The binder covers a largely hydrophobic stretch of strands and adjoining loops on its target, a DUF1579 domain-containing protein from Novosphingobium sp. 9U.

The target sequence: MMRFACAAALAAVSVSASAQVQAPDAGAQKAGMEKLAALDGEWRGHATVLQSGGGAPLSLVHTERVGTMLDGTIRIIEGRSYKPDGSAGGFNAFAIISYDAARSSYAMQSYAGGRAGSFTLVATATGFEWTMPAGPAAHIRHVATLSGKHWHEDSLYEAEGKSPVKVFTMDLDRIGDNAWPGAGAVTPNP

The starting design, a 64-residue minibinder with two helices: SEREEIEDRAVDLLAKLFQLMFELYYTSKDNDDEGDKEEEALQEKFEKLIEEIAELRKELEEEQ

Modelled complex:
């Protein structure tokens, strides 16, 4: 029986670019993630597009579910929108949130529509905020407020020289304490 | 029905809005001359889509 360890990677080759990387602190990661614990569970309500201005509200049914993995060091989130009749509403996104103790902030890896993105998320006294670039001198700022069993979130398009536009609003009520992922870990034995 | 057709158009526009938001993110990470021009073009599409959605909301109000 021949097992060869492939030890061709030398520390000297990989070290220079990341020489100051600190070892992960799982305790700090768990503690940071506890600040987002109010997100856990299942949520249902409505998402409204372009809330400001004239015209009838354009709203979809919206759901979110949030759970933890890796002993509470990450959270996973899935959002879905539906037409009023319950059929697919064209939005489905998944994200993984982790805590960066060195920066006292959260990293969010988001996946939707065949695309992936990395974003920084900051906890606030009442919820969280995050931003994404939206062109030269422009961004979309997301501001979430959690209050008891209610999750309100505004998404604002902010461009230099223009008035902010509220492009998206989410209003959700917490409807359950799901244990997502529901199946749990695969056991080592039958 | 005409309301169902408007709602289907709204779902399609919403999906396009989110797609453009992610494309703007990818383009902004490329921070070069070609990336800057592509980002400007995507931003124009995004703003145009916002206007289209605003017009659709007016159509929905008239159907109520």
């Amino acid at each position: 029986m021949m097992r060869f360890a492939c030890a061709a990677a030398l520390a000297a080759v990989s070290v220079s670019a990341s020489a100051q990387v600190q070892a992960p602190d799982a305790g700090a990661q768990k503690a940071g993630m506890e600040k987002l614990a109010a997100l856990d569970g299942e949520w249902r309500g409505h998402a409204t597009v372009l809330q400001s201005g004239g015209g009838a509200p354009l709203s979809l049914v919206h759901t979110e579910r949030v759970g933890t993995m890796l002993d509470g060091t990450i959270r996973i989130i899935e959002g879905r929108s539906y037409k009023p009749d319950g059929s697919a509403g064209g939005f489905n996104a998944f994200a993984i949130i982790s805590y960066d103790a060195a920066r006292s902030s959260y990293a969010m890896q988001s996946y939707a529509g065949g695309r992936a993105g990395s974003f920084t998320l900051v906890a606030t006294a009442t919820g969280f905020e995050w931003t994404m670039p939206a062109g030269p001198a422009a961004h979309i700022r997301h501001v979430a407020t959690l209050s008891g069993k209610h999750w309100h979130e505004d998404s604002l398009y902010e461009a230099e020289g223009k008035s902010p536009v509220k492009v998206f609003t989410m209003d959700l009520d917490r409807i359950g304490d799901n244990a997502w992922p529901g199946a749990g870990a695969v056991t080592p034995n039958p | 029905s005409e309301r169902e057709e408007i709602e289907d158009r709204a779902v399609d526009l919403l999906a396009k809005l989110f797609q453009l938001m992610f494309e703007l993110y990818y383009t902004s990470k490329d921070n070069d001359d070609e990336g800057d021009k592509e980002e400007e073009a995507l931003q124009e599409k995004f703003e145009k889509l916002i206007e289209e959605i605003a017009e659709l909301r007016k159509e929905l109000e008239e159907e109520q």

The first helix runs from the target's Leu58 past Phe91 to Arg115 and Pro133. The second returns past the target's Gly135, Tyr157 and Leu50. Each step edits the working design, the best binder so far. All structures and binding effects here are computed predictions, not experimental findings.

## Positions 39 and 43

Does changing glutamate 39 to aspartate and glutamine 43 to arginine improve predicted binding, or is it a liability? It's a liability.

Binder Glu39 hydrogen-bonds to the target's Gly135 backbone, and Gln43 to its Tyr157. A shorter acid and a longer base may miss these partners, but the variant cannot be placed reliably. The working design stays.

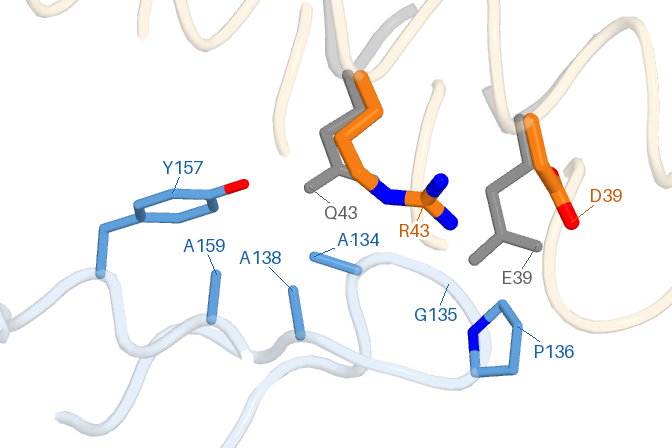
Glutamate 39 to aspartate and glutamine 43 to arginine near the target's Gly135 and Tyr157, with old side chains gray, new ones orange and target residues blue. In every panel, a dashed line is a polar contact in that particular model; the text follows the consensus of the predictions, so the two can differ.

## Positions 39 and 46

Are glutamate 39 to glutamine and phenylalanine 46 to valine predicted to strengthen or weaken binding? To weaken it, so neither is kept.

Binder Gln39 still touches the target's Gly135 but loses the hydrogen bond and the Pro136 contact. Val46 reaches the target's Tyr157, whereas the larger ring also covers Ile140. Either loss could matter.

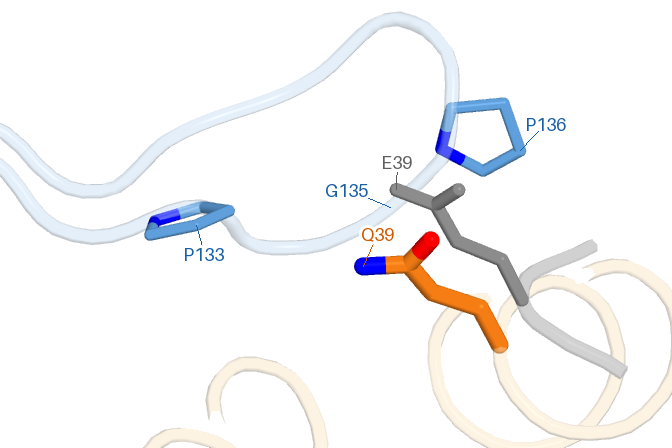
Glutamate 39 to glutamine beside the target's Gly135 and Pro136.

## Positions 23 and 61

What would you expect from glutamate 23 to phenylalanine with glutamate 61 to aspartate? Weaker binding, likely.

Binder Phe23 leans on the target's Arg115 but cannot keep the salt bridge. The shorter Asp61 only grazes the target's Gly55, giving up backbone hydrogen bonds there and at Ala56. Both edits are dropped.

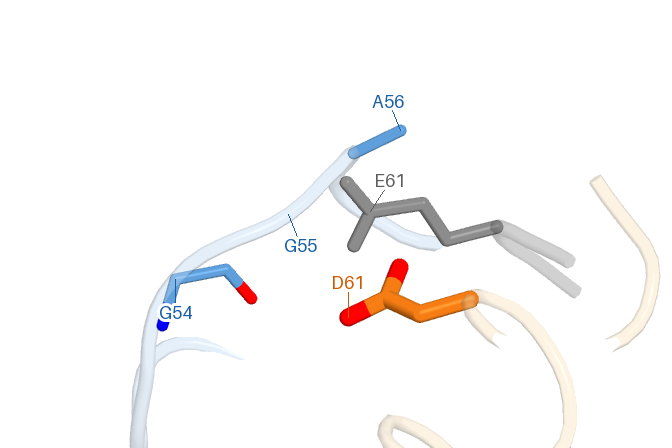
Glutamate 61 to aspartate near the target's Gly55 and Ala56.

## Positions 14 and 46

Do leucine 14 to phenylalanine and phenylalanine 46 to glutamate help or hurt? They greatly hurt predicted binding and are discarded.

Binder Leu14 rests on the target's Val49 and Leu60, and Phe46 on its Ile140 and Tyr157. No dependable pose emerges, but burying a charge on that hydrophobic patch is plausibly costly.

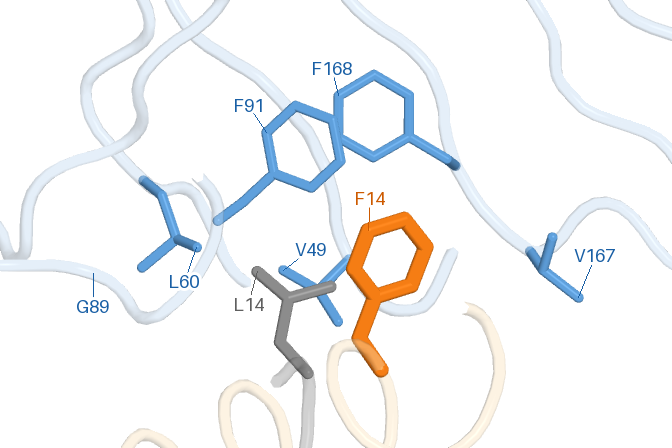
Leucine 14 to phenylalanine near the target's Val49 and Leu60.

## Positions 23 and 50

Should glutamate 23 to aspartate and isoleucine 50 to glutamate strengthen or weaken binding? They are predicted to weaken it, and the working design stands.

The variant's placement is uncertain. Binder Asp23 keeps its charge with less reach toward the target's Arg115, while Glu50 seems ill suited to the target's greasy Leu50 and Val167, where isoleucine sits.

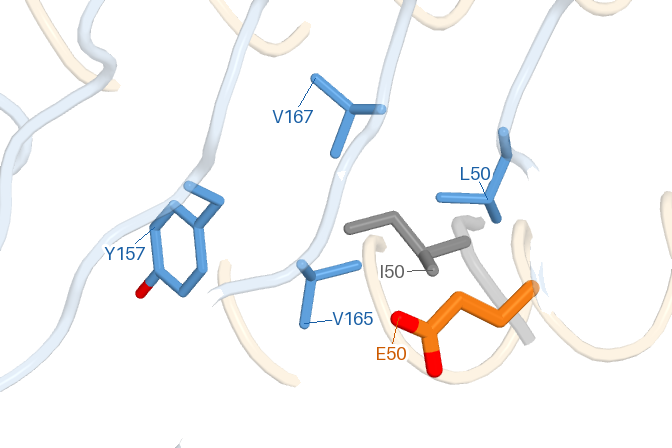
Isoleucine 50 to glutamate near the target's Leu50 and Val167.

## Positions 12 and 40

What happens with aspartate 12 to glutamate and glutamate 40 to lysine? Expect stronger binding, probably. Both join the working design.

Binder position 12 has no consistent target contact before or after, and Lys40 only brushes the target's Pro136, which glutamate packs against. Binder Ile50 picks up the target's Tyr157, but the contacts hardly explain the gain.

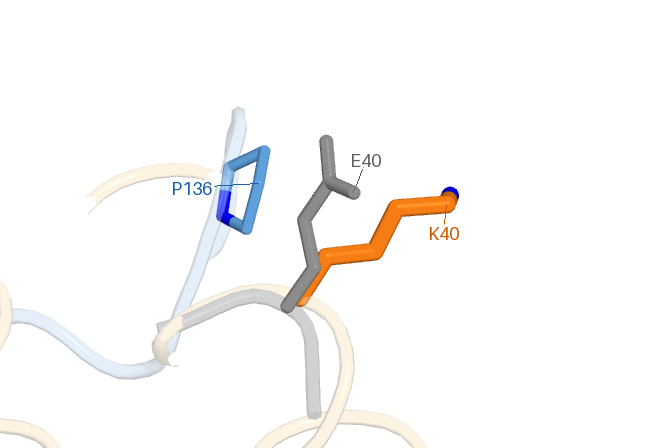
Glutamate 40 to lysine beside the target's Pro136.

## Positions 17, 26 and 39

Are leucine 17 to tyrosine, tyrosine 26 to valine and glutamate 39 to tyrosine an improvement or a liability? A predicted liability, so all are left behind.

Binder Tyr17 gains packing on the target's Val167 and Phe168, and Tyr39 bonds to its Ala134 backbone. However, Val26 loses the hydrogen bond to the target's Ala116, and binder Met21 slips off Ile140. The losses may outweigh the additions.

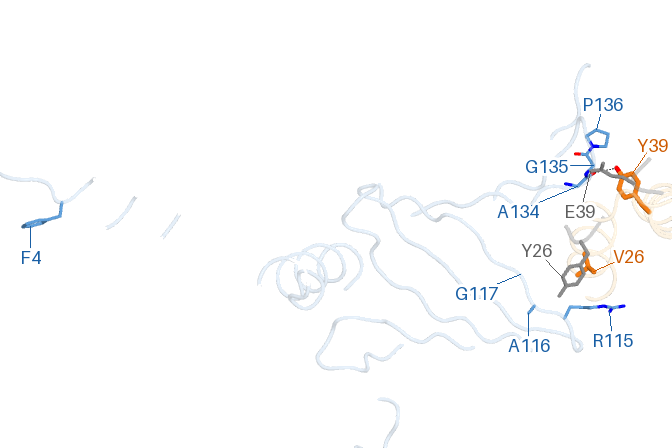
Tyrosine 26 to valine and glutamate 39 to tyrosine near the target's Arg115, Ala116 and Gly135.

## Positions 25 and 26

Are tyrosine 25 to serine and tyrosine 26 to phenylalanine predicted to strengthen or weaken binding? To strengthen it, and both carry forward.

Binder Ser25 trades a hydrogen bond to the target's Ser118 backbone for one to Pro133. Phe26 loses its hydroxyl bond but spreads across the target's Ser110, Ala112, Gly117 and Phe119. Shrinking one residue may let its neighbor settle in.

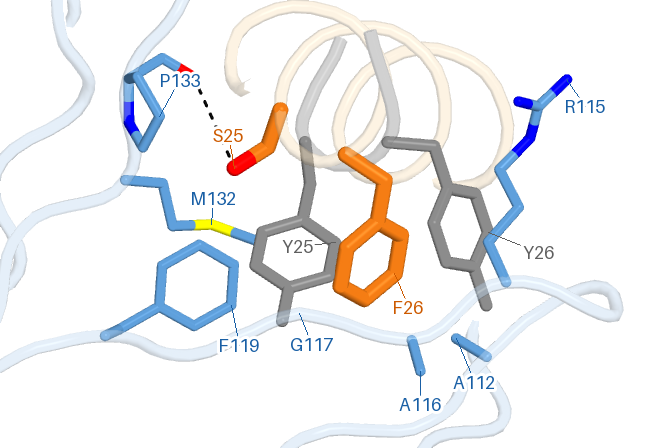
Tyrosine 25 to serine and tyrosine 26 to phenylalanine near the target's Phe119 and Pro133, with the old binder laid onto the new pose.

## Positions 14, 15 and 22

What would you expect from leucine 14 to methionine, alanine 15 to isoleucine and phenylalanine 22 to tryptophan? Probably stronger binding. The working design takes all three.

Binder Met14 keeps most of leucine's contacts, and Ile15 reaches the target's Leu60 and Gly90. Trp22 leaves the target's Phe91 but adds Ser110 and Trp130. Fuller hydrophobic packing is a plausible cause, though no edit can claim it alone.

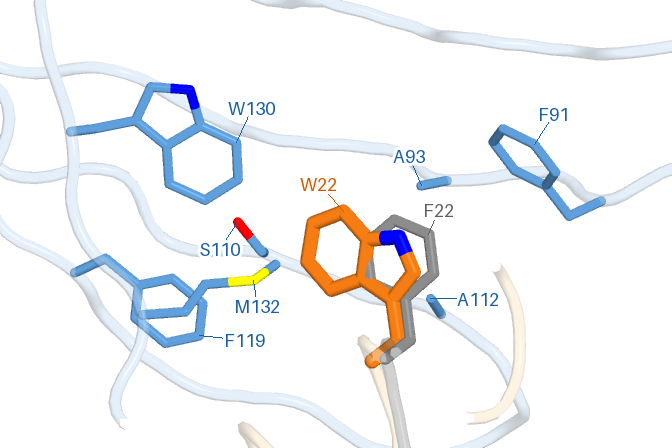
Phenylalanine 22 to tryptophan among the target's Ala93, Trp130 and Met132.

## Positions 7 and 50

Do glutamate 7 to arginine and isoleucine 50 to valine help or hurt? Neither; the pair is predicted to be neutral and is not adopted.

Binder position 7 touches the target's Leu58 with either charge. Val50 keeps the target's Leu50 and releases Val167, which binder Phe46 picks up, perhaps compensating.

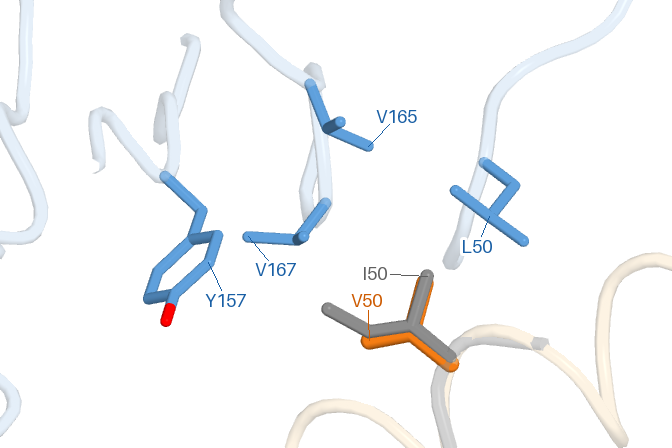
Isoleucine 50 to valine near the target's Leu50 and Val167.

## Positions 27 and 40

Will threonine 27 to glycine and lysine 40 to isoleucine strengthen or weaken binding? Predicted binding stays about the same, as does the working design.

Binder Gly27 still bonds to the target's Arg115, through its backbone. Ile40 rests more fully on the target's Pro136, while binder Ser25 loses its bond to Pro133. These shifts may cancel.

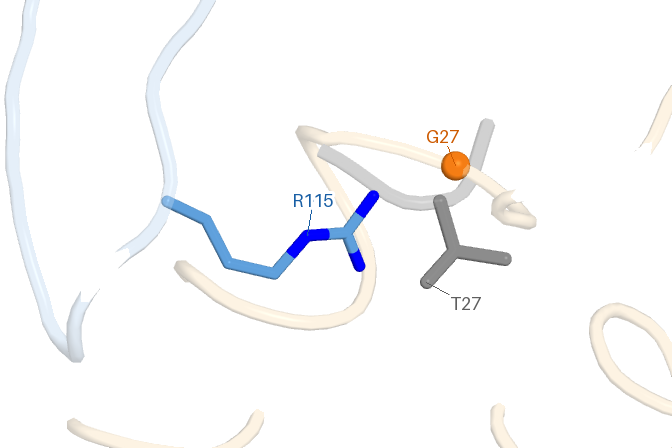
Threonine 27 to glycine beside the target's Arg115.

## Positions 14, 25 and 39

What follows from methionine 14 to histidine, serine 25 to arginine and glutamate 39 to glutamine? Expect much weaker binding. None is retained.

The more polar binder His14 loses the target's Leu58 and Ser59. Arg25 swaps the bond to the target's Pro133 for one to Ser118, and Gln39 leaves Pro136. Binder Ile15 and Phe18 also lose the target's Leu60, suggesting a less snug first helix.

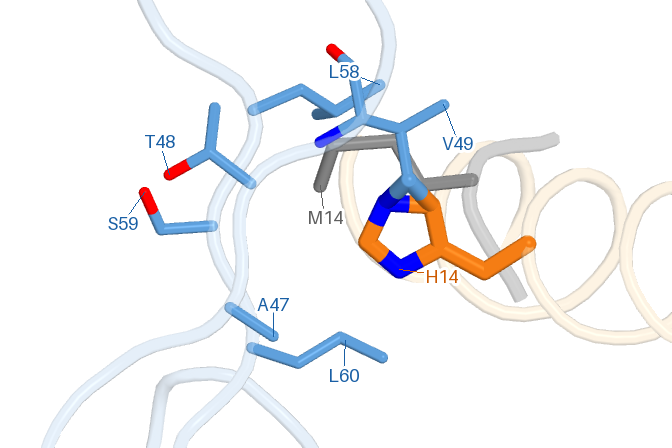
Methionine 14 to histidine near the target's Val49, Leu58 and Leu60.

## Positions 11 and 18

Are valine 11 to arginine and phenylalanine 18 to tryptophan an asset or a liability? Neither, by prediction, and they are set aside.

Binder Arg11 keeps the target's Pro84 and exchanges Leu58 for Leu60. Trp18 holds the target's Phe91 and Phe168 while shifting from Ala47 and Leu60 toward Ala93. The site seems to have room for either ring.

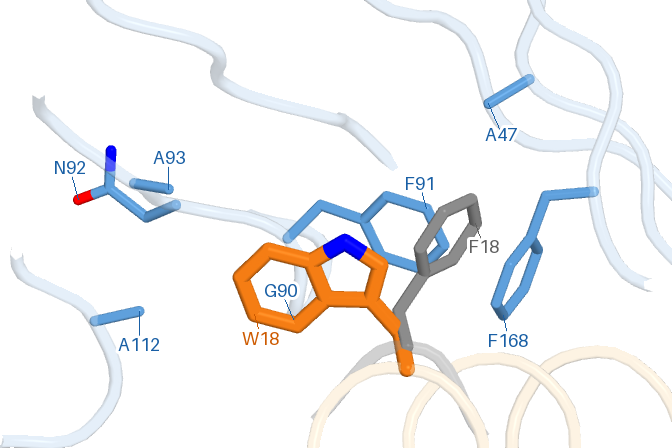
Phenylalanine 18 to tryptophan near the target's Phe91 and Phe168.

## Positions 18 and 57

Are phenylalanine 18 to threonine and arginine 57 to valine predicted to strengthen or weaken binding? Neither; it is about level, so the working design holds.

Binder Thr18 retains only the target's Phe91. Val57 abandons arginine's hydrogen bonds to the target's Thr48, Val49 and Leu58. The contacts don't explain why such losses cost so little.

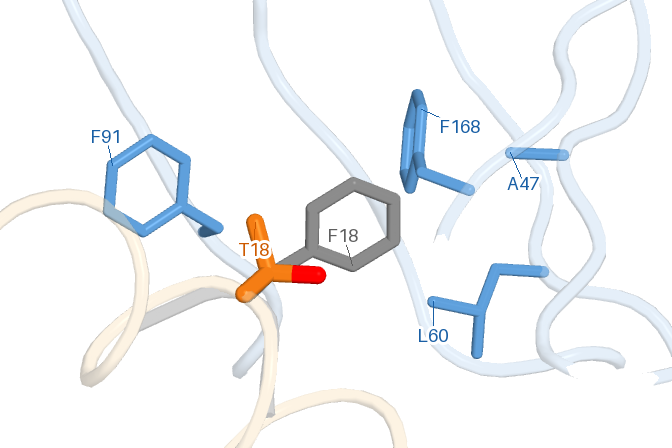
Phenylalanine 18 to threonine near the target's Leu60 and Phe91.

## Positions 24, 46 and 53

What would you expect from leucine 24 to asparagine, phenylalanine 46 to asparagine and isoleucine 53 to glutamate? Far weaker binding, likely, so all are dropped.

The original binder residues cover the target's Ala134, its Ile140 and Tyr157, and its Val49 and Leu50, respectively. Polar replacements probably suit these surfaces poorly, though there is no trustworthy pose to inspect.

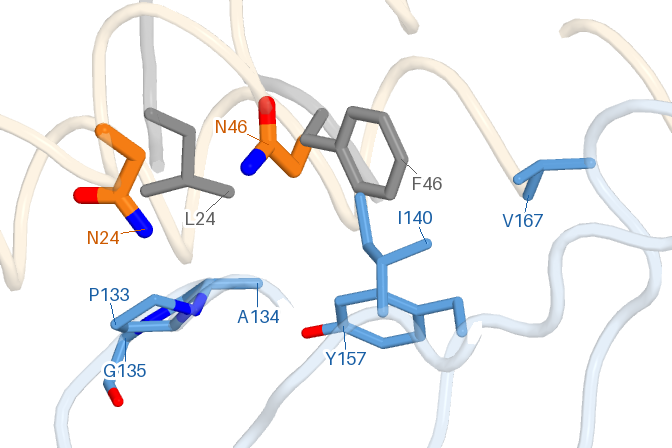
Leucine 24 and phenylalanine 46 to asparagine near the target's Ala134, Ile140 and Tyr157.

## Positions 23 and 26

Do glutamate 23 to leucine and phenylalanine 26 to isoleucine improve binding or impair it? The prediction is neutral, and neither carries forward.

Binder Leu23 lies against the target's Arg115, which glutamate by now only skims. Ile26 keeps Arg115 alone of the ring's partners, and binder Trp22 shifts to bond with the target's Ala112 backbone, possibly offsetting the loss.

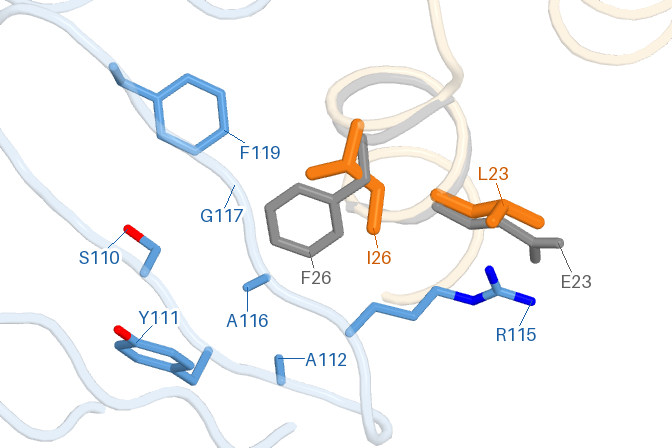
Glutamate 23 to leucine and phenylalanine 26 to isoleucine near the target's Ala112 and Arg115.

## Positions 7, 46 and 57

Should glutamate 7 to aspartate, phenylalanine 46 to glutamate and arginine 57 to alanine strengthen or weaken binding? They are predicted to weaken it sharply and are not kept.

No convincing pose forms. Earlier variants tolerate changes at binder positions 7 and 57, so suspicion falls on the charge at 46, facing the target's Ile140 and Tyr157.

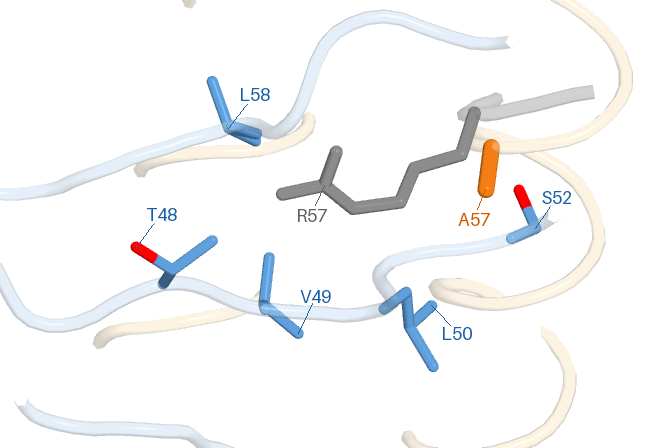
Arginine 57 to alanine near the target's Thr48, Val49 and Leu58.

## What this target wants

The best design overall is the working design, predicted to bind far better than the start: SEREEIEDRAVELMIKLFQLMWELSFTSKDNDDEGDKEEKALQEKFEKLIEEIAELRKELEEEQ

It carries Glu12, Met14, Ile15, Trp22, Ser25, Phe26 and Lys40.

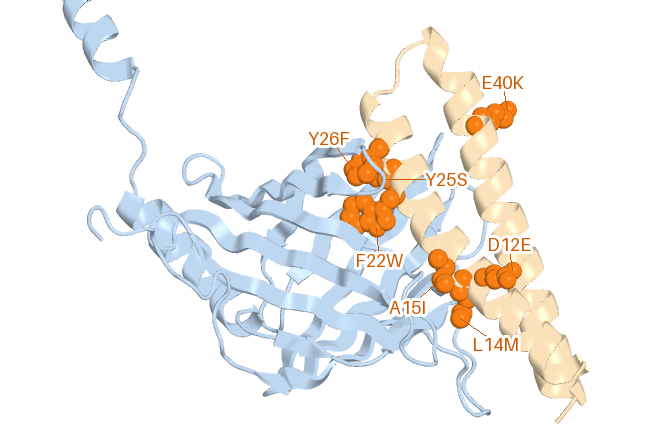
The final complex, with the target pale blue, the binder pale orange and side chains that differ from the start as orange spheres.

Because edits come in groups, individual preferences are inferences. On the binder's first helix, the predictions favor hydrophobic Met14 and Ile15 around the target's Leu60, a large aromatic at 22 against Trp130 and Met132, and a small serine at 25 beside Phe26, although isoleucine can pass at 26.

On the second helix, they favor keeping Phe46 over the target's Ile140 and Tyr157, and Glu39 beside its Gly135 and Pro136: every variant replacing either fares worse. They also favor aliphatic side chains at binder positions 50 and 53, with Gln43 bonding to the target's Tyr157. Binder positions 7, 11, 18, 27 and 57 look more forgiving. The main thing to avoid is a polar or charged side chain on the hydrophobic contacts at binder positions 14, 24, 46, 50 and 53.